User: What chemical problem does this site on the NIPSNAP domain-containing protein from a Chloroflexota bacterium pose for a nanobody?

Advisor: Its helices and strands mix nonpolar patches with acidic and basic side chains, so a binder must cover greasy surface while accommodating both charges. All structures and binding changes here are computed, not measured in a laboratory.

User: The target is: MITELRRYRIRPGSMESWLAFFAEAARENERHGIRVEYAGVDTETGTFVWLRSFTDEADRVRRKAAFYGSDWWLEREAFAMDHVVEYDVTFLDAAFVSRGGPVEAAPWPASGAPAGSNPDGPPDGWVRSSRATFVRSRSGTEES

The starting nanobody is: EVQLVESGGGLVQAGGSLRLSCVASGILSNLKWAAWYRQPPGNERDWVATIDGNLVVDADSVKGRFTVSRDNAKNTLYLQMNSLEPEDTATYYCWDESNMIWGQGTLVTVSS

A model of the two together, with the target as the first chain:
């Protein structure tokens, strides 16, 4: 299993719009067989952090090629990238994997679908993995 | 700012060869994770081949005929196309995943 750690610095004032878009983008990644493992926000820096995983390197190339070449993405690319000031990608191999993590994660998005979102909104199939999945908690960090 | 410029397209006879180039410019351009796509007239964009560090992966439709390579010193991605067929007629696009940008495309026309 190959995991991409992606960190996006979101243009100030655009995080809410980005999160609404990302809910759709996460579902579209999953329609292409790309599992979205986690997404979170560092409110102090305006940084959006997310993880997606693939079976192996060939799977990663094929799935990403299908996604980024799709009409769905091509039609939305300009909108999406307007939110992102800079980003970086790190490839991870799993070192530790835990079942459900140290705290049981809420469904993604945590509070249900935004009003007016796609009727297929946050995936009904978006569930806490029964497989061990390491999820870093931001315990002790004040909400902004 | 990062820009990608494709070149090397043109008209070629079936069975012929072409070499496409994609030059990346800009402060953060490196083509470390880059790909070739093509869009046949009136059709959707199709993946052709990807280079990802040392890994090269090709679409089945071009396997054995097209070769992707990268020249790090020139910051250039290449697509060597051999045994061209009329079905290879398309606009060829370079894509840089590192910056999530497309080039303008270069037209390849393969005549029978």
């Amino acid at each position: 299993m190959i995991t991409e750690l992606r960190r996006y610095r979101i243009r100030p004032g655009s995080m809410e719009s980005w999160l609404a878009f990302f809910a759709e983008a996460a579902r579209e990644n999953e329609r292409h067989g790309i599992r979205v493992e986690y997404a979170g926000v560092d409110t102090e820096t305006g940084t959006f952090v997310w993880l997606r995983s693939f079976t192996d390197e060939a799977d990663r190339v094929r799935r990403k090629a299908a996604f980024y070449g799709s009409d769905w993405w091509l039609e939305r690319e300009a909108f999406a990238m307007d939110h992102v000031v800079e980003y970086d990608v790190t490839f991870l191999d799993a070192a530790f994997v835990s079942r459900g993590g140290p705290v049981e994660a809420a469904p993604w998005p945590a509070s249900g679908a935004p009003a007016g979102s796609n009727p297929d909104g946050p995936p009904d199939g978006w569930v806490r993995s029964s497989r061990a999945t390491f999820v870093r908690s931001r315990s002790g960090t004040e909400e902004s | 700012e990062v820009q990608l410029v494709e070149s090397g397209g043109g008209l070629v006879q079936a069975g012929g060869s072409l070499r496409l180039s994609c030059v990346a410019s800009g402060i953060l351009s490196n083509l470390k994770w880059a790909a070739w796509y093509r869009q046949p007239p009136g059709n959707e964009r199709d993946w052709v081949a990807t280079i990802d560090g040392n890994l090269v992966v090709d679409a089945d439709s071009v396997k054995g005929r097209f070769t992707v390579s990268r020249d790090n010193a020139k910051n250039t991605l290449y697509l060597q196309m051999n045994s061209l067929e009329p079905e290879d007629t398309a606009t060829y696009y370079c894509w840089d995943e590192s910056n999530m940008i497309w080039g303008q495309g270069t037209l390849v026309t393969v005549s029978s």

Numbering runs sequentially along each chain, without an antibody scheme. What does the nanobody replacement S98K do to binding?

Advisor: Nothing notable is predicted. Both serine and lysine at this CDR3 position hydrogen-bond to target Y87 through the backbone, which may explain the tolerance. The starting design remains the parent sequence, on which the next design is built.

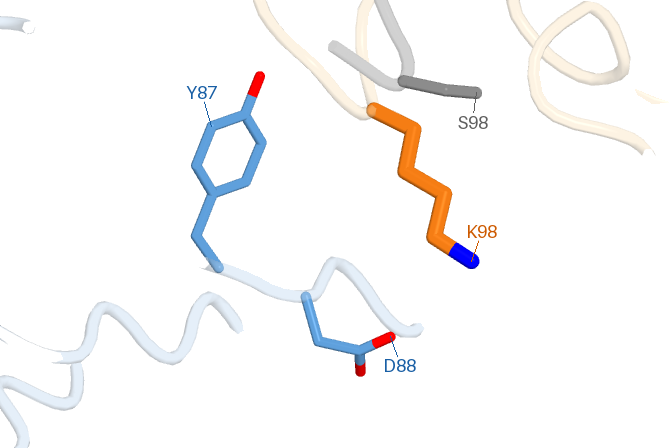
S98K near target Y87 and D88, with the old side chain gray, the new one orange and target residues blue. Dashes in these pictures mark polar contacts in a single prediction; the text counts only contacts that most of the models share.

User: Is D52T/V57L expected to keep, gain or lose binding?

Advisor: It is likely to gain, and becomes the parent sequence. In CDR2, D52 had a salt bridge to target R60, whereas threonine touches and hydrogen-bonds to target E57. The longer leucine adds target A58 to valine's contact with V61. Meanwhile, binder E97 trades target R6 for R60 as a salt-bridge partner. Either replacement could be responsible.

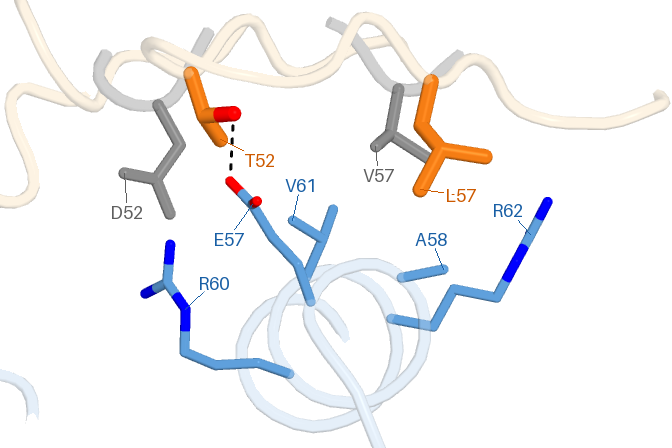
D52T/V57L with target E57, A58, R60, V61 and R62.

User: Assess whether L55F/M100G damages binding.

Advisor: It does, severely, in the prediction, and is dropped. Binder L55 lay against target E57 and A58, and M100 against target Y68, W73 and Y87. Glycine would strip that aromatic cluster of its partner, but no reliable pose emerges, so the cause is uncertain.

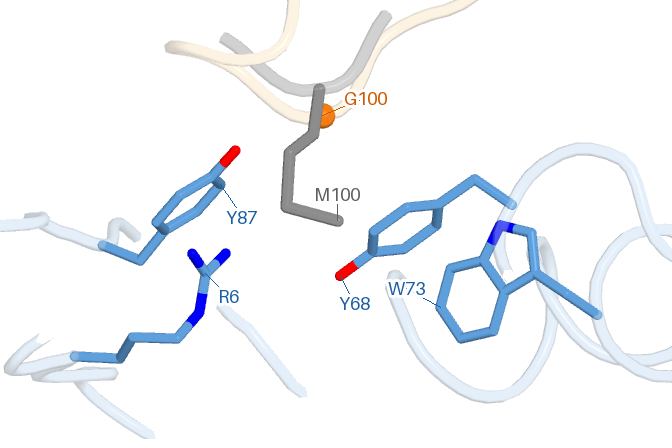
M100G with target R6, Y68, W73 and Y87.

User: Does W33F tend to improve or spoil binding?

Advisor: It improves predicted binding and joins the parent sequence. In CDR1, phenylalanine keeps tryptophan's contact with target F91 and adds R60, while binder L57 reaches target R62. The single ring may fit more comfortably.

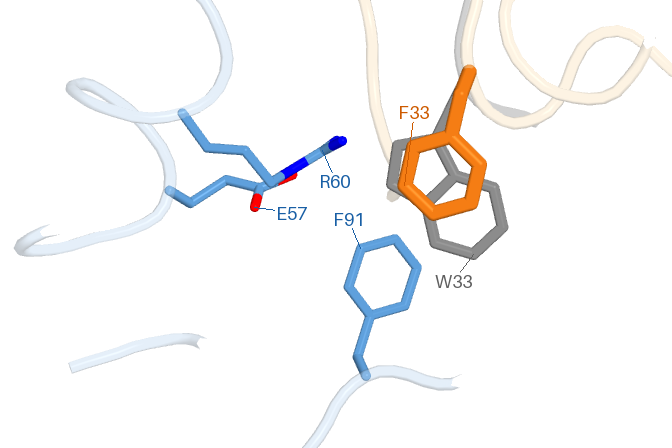
W33F with target E57, R60 and F91.

User: Could F33I weaken the interaction?

Advisor: Unlikely; it should stay similar. Isoleucine still meets target F91, though its R60 contact and binder L57's contact with target R62 disappear. An aromatic ring seems dispensable, but the parent sequence keeps F33.

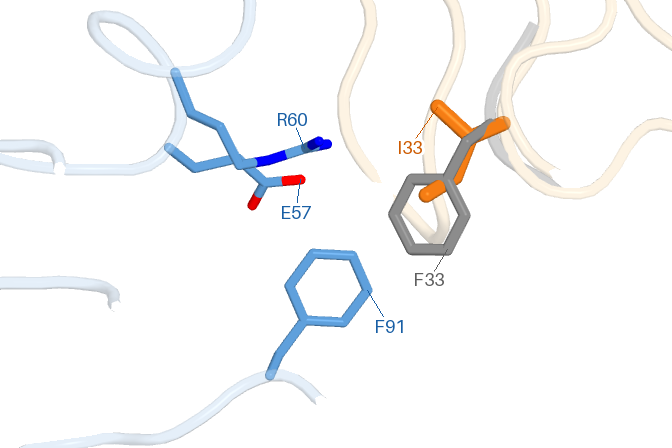
F33I with target E57, R60 and F91.

User: What does G53D/N54R/V56I/S98K do?

Advisor: It strengthens predicted binding, and all four enter the parent sequence. The three CDR2 positions previously had no steady target contact. Now R54 rests against target E57 and forms a salt bridge with target D93, D53 sits near the like-charged E57, and I56 still makes no lasting contact. K98 keeps the bond to target Y87 and adds one to the backbone of target V89. The arginine suits its acidic neighbours, but its contribution is not isolated.

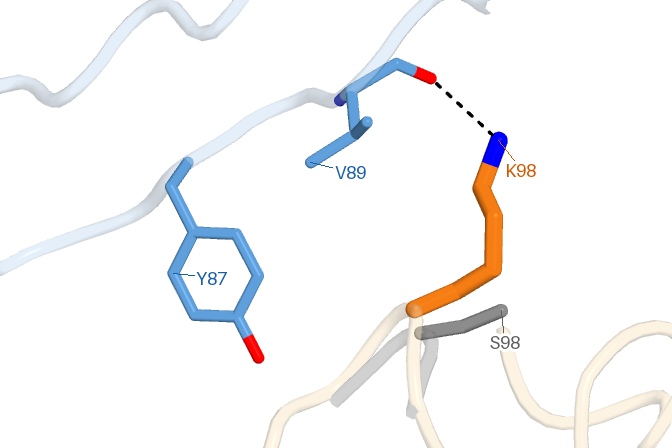
S98K with target Y87 and V89.

User: Should T50I/L57E/E97N/N99S keep, gain or lose binding?

Advisor: It is likely to lose a great deal, so the parent sequence stands. The pose shifts. Binder I50 adds target A65 to V61, and the new glutamate pairs with target R62 but gives up leucine's contacts with A58 and V61. N97 has only a hydrogen bond to target K64 in place of salt bridges to R60 and K64, and S99 loses the backbone bond to target Y87. Several losses could contribute.

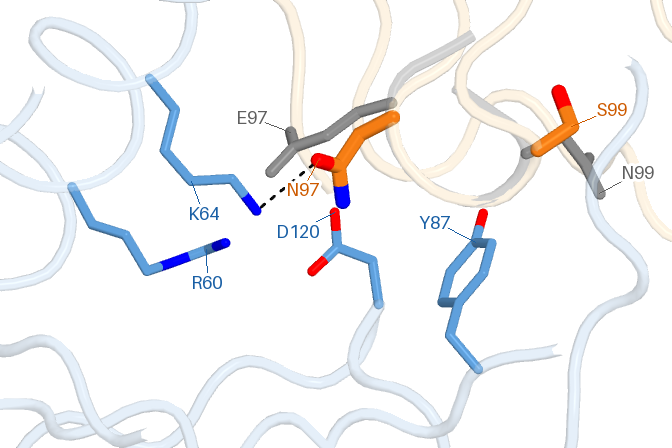
E97N/N99S with target R60, K64, Y87 and D120, the old binder overlaid on the new pose.

User: Assess whether L55G harms binding.

Advisor: It does; predicted binding suffers, and leucine stays. It covered target E57 and A58, while glycine makes no steady contact. Lost packing is a plausible cause, as is a floppier loop.

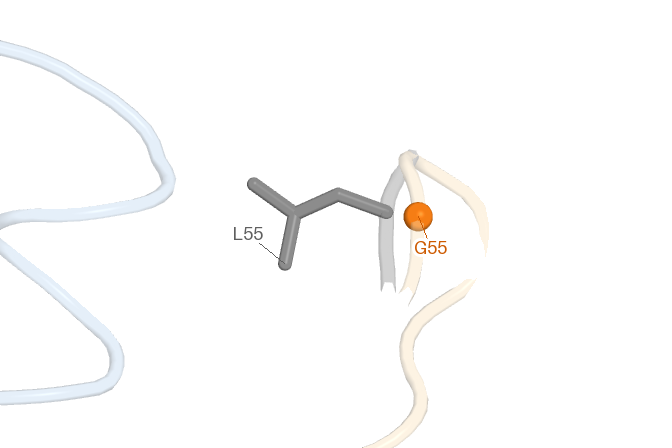
L55G, with the old binder overlaid on the new pose and no target residue near enough to draw.

User: Does T52D/L57R/K98S/N99Y improve or spoil binding?

Advisor: It is predicted to spoil it badly and is discarded. The model cannot place this design confidently, so its new contacts are unknown. The replacements disturb T52's hydrogen bond to target E57, L57's nonpolar contacts, and the CDR3 segment bonded to target Y87. An arginine near target R62 might be repelled, but that is conjecture.

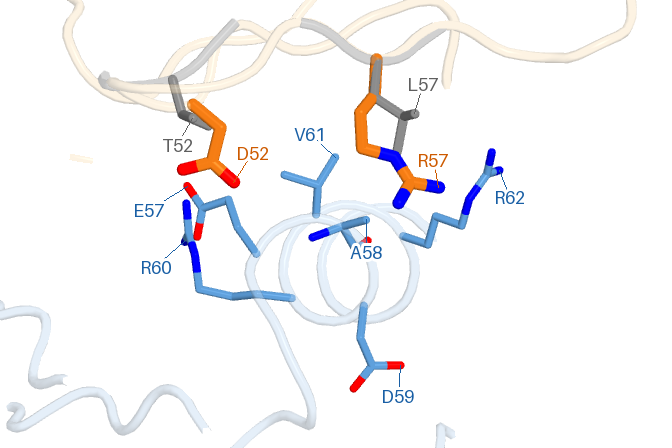
T52D/L57R overlaid on the earlier pose, with target E57, A58, R60, V61 and R62.

User: Could K98S alone weaken the interaction?

Advisor: Unlikely; it should strengthen it, and serine returns to the parent sequence. The backbone bond to target Y87 persists and the bond to V89 goes, so the contacts do not explain the gain. The result suggests that the earlier four-replacement improvement came from CDR2.

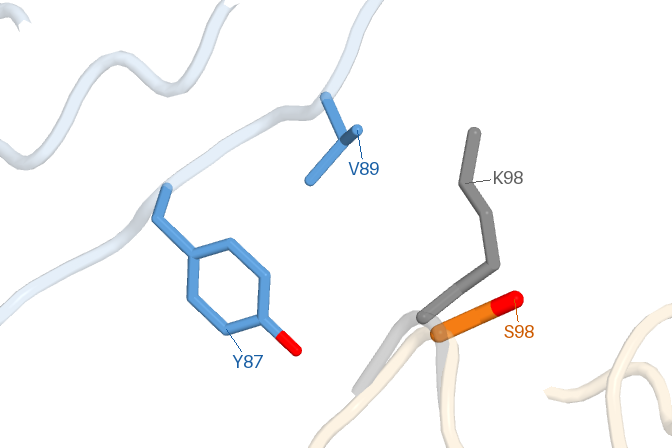
K98S with target Y87 and V89.

User: What does N99V do?

Advisor: It weakens predicted binding, so asparagine stays. Valine keeps the backbone bond to target Y87, but the pose shifts and binder E97 loses its salt bridge to target R60. Binder F33 gains contacts with target V61 and K64, apparently without compensating. Asparagine may help position the loop.

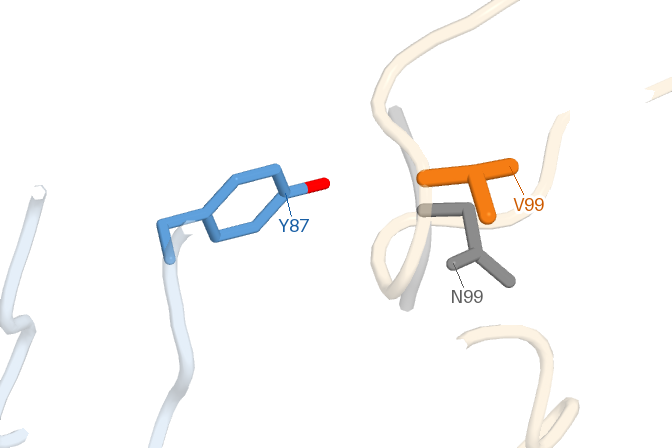
N99V with target Y87.

User: Is L57I/N99I expected to keep, gain or lose binding?

Advisor: A large loss is likely, and neither is kept. Binder I57 retains target A58 and V61 but misses R62, while I99 loses the backbone bond and only grazes target Y87. Like valine, isoleucine branches close to the backbone, which may suit position 99 poorly, though either replacement could contribute.

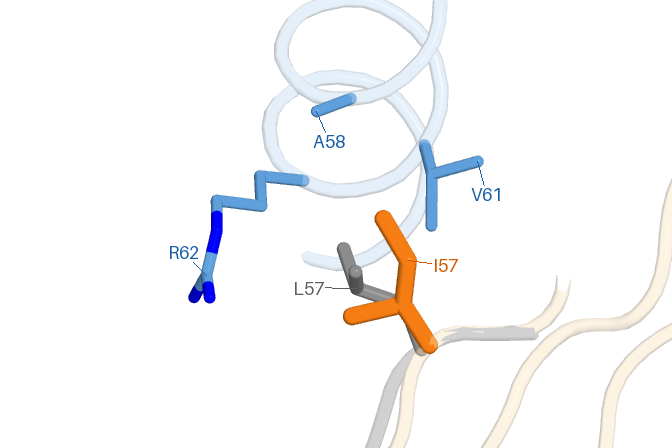
L57I with target A58, V61 and R62.

User: Assess whether D53Y damages binding.

Advisor: It does, according to the model, and aspartate stays. Tyrosine removes the like-charge pairing with target E57 and touches target F91 and A132, while binder E97 packs less against target K64. The contacts give no clear explanation, and show that an apparent clash of charges is not always worth removing.

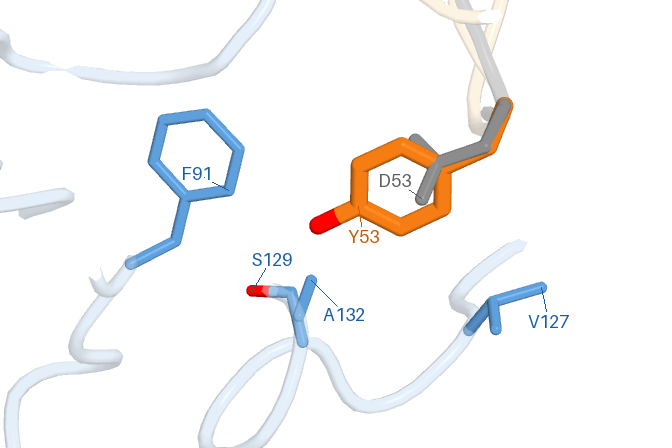
D53Y with target F91, V127, S129 and A132, the old binder overlaid on the new pose.

User: Does E97Q tend to improve or spoil binding?

Advisor: It spoils predicted binding heavily, so glutamate stays. Glutamine still touches target K64 and hydrogen-bonds to it, but the salt bridges to R60 and K64 vanish. Since the shape barely changes, the negative charge probably matters, outweighing any repulsion from target E4.

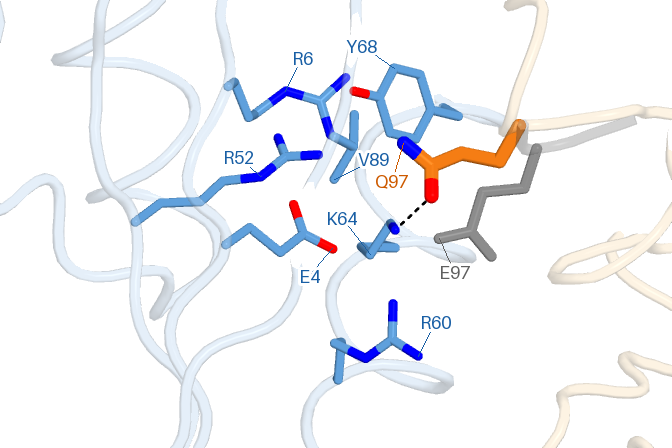
E97Q with target E4, R6, R60 and K64.

User: Could L55N weaken the interaction?

Advisor: Yes, it likely does, and the parent sequence is unchanged. Asparagine touches and hydrogen-bonds to target E57 but loses leucine's contact with A58. Together with the glycine result, this suggests that nonpolar coverage matters here.

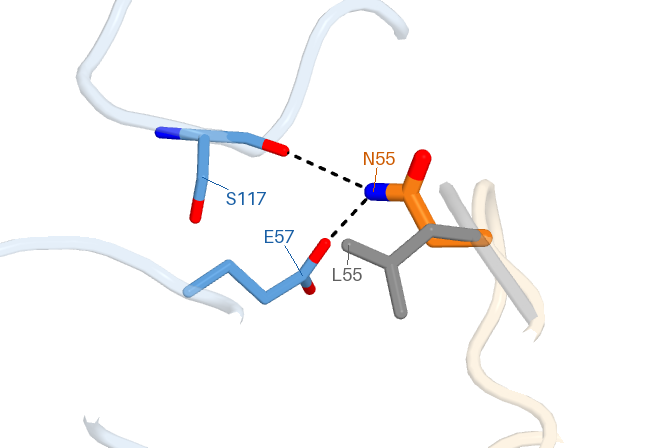
L55N with target E57 and S117, the old binder overlaid on the new pose.

User: What does S98Q do?

Advisor: Predicted binding holds steady, and serine stays. Glutamine preserves the backbone bond to target Y87 and adds a contact with target V135, to no evident benefit.

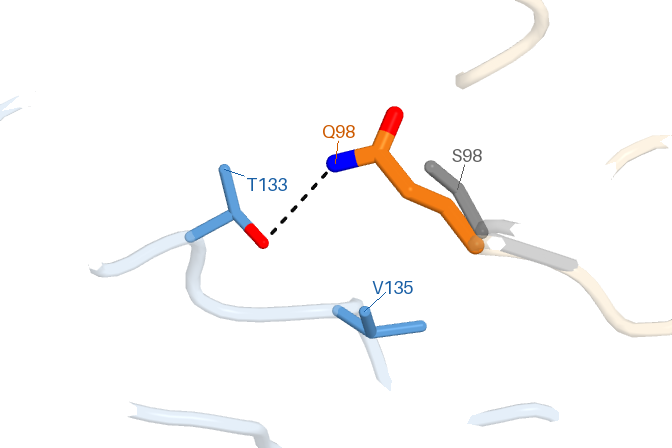
S98Q with target T133 and V135, the old binder overlaid on the new pose.

User: Should F33L keep, gain or lose binding?

Advisor: It is likely to lose binding, so phenylalanine stays. Both touch target F91, leaving the loss unexplained by contacts. Isoleucine was tolerated in an earlier parent sequence, so shape or context may matter.

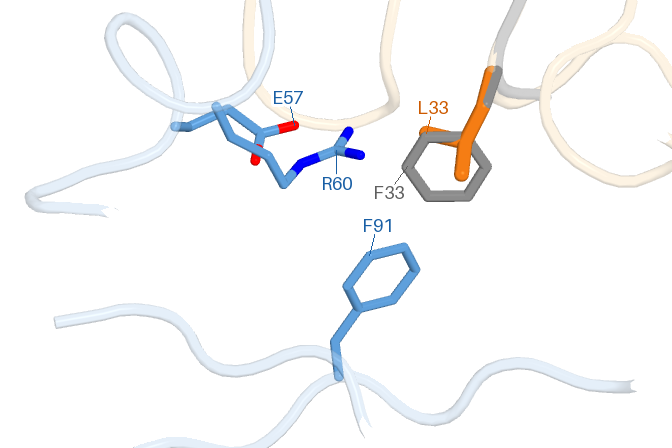
F33L with target E57, R60 and F91.

User: Which design comes out best?

Advisor: The one carrying W33F/D52T/G53D/N54R/V56I/V57L, with a confidently modelled interface and far better predicted binding than the start.

Its sequence is: EVQLVESGGGLVQAGGSLRLSCVASGILSNLKFAAWYRQPPGNERDWVATITDRLILDADSVKGRFTVSRDNAKNTLYLQMNSLEPEDTATYYCWDESNMIWGQGTLVTVSS

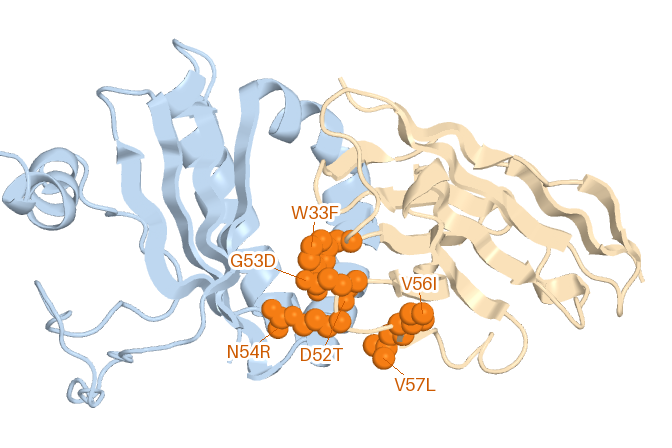
The final complex, with the target pale blue, the binder pale orange and side chains that differ from the start as orange spheres.

User: What does this target want from a binder?

Advisor: The predictions favor a negative charge at binder position 97, facing target R60 and K64, and CDR3 backbone bonds to target Y87, with serine at 98 and asparagine at 99. They favor leucine at 55 over target E57 and A58, and phenylalanine at 33 against target F91, where isoleucine may also serve. T52 with L57, and D53 with R54 and I56, are favored as groups.

Binder M100 lies among target Y68, M81 and Y87, while binder Y37, W47, W95 and W102 also meet the helices, though none was tested alone.

The predictions argue against neutralizing binder position 97, glycine or asparagine at 55, valine at 99, tyrosine at 53, and tryptophan or leucine at 33. Lysine at 98 is neutral at best, and extra contacts alone do not ensure better predicted binding.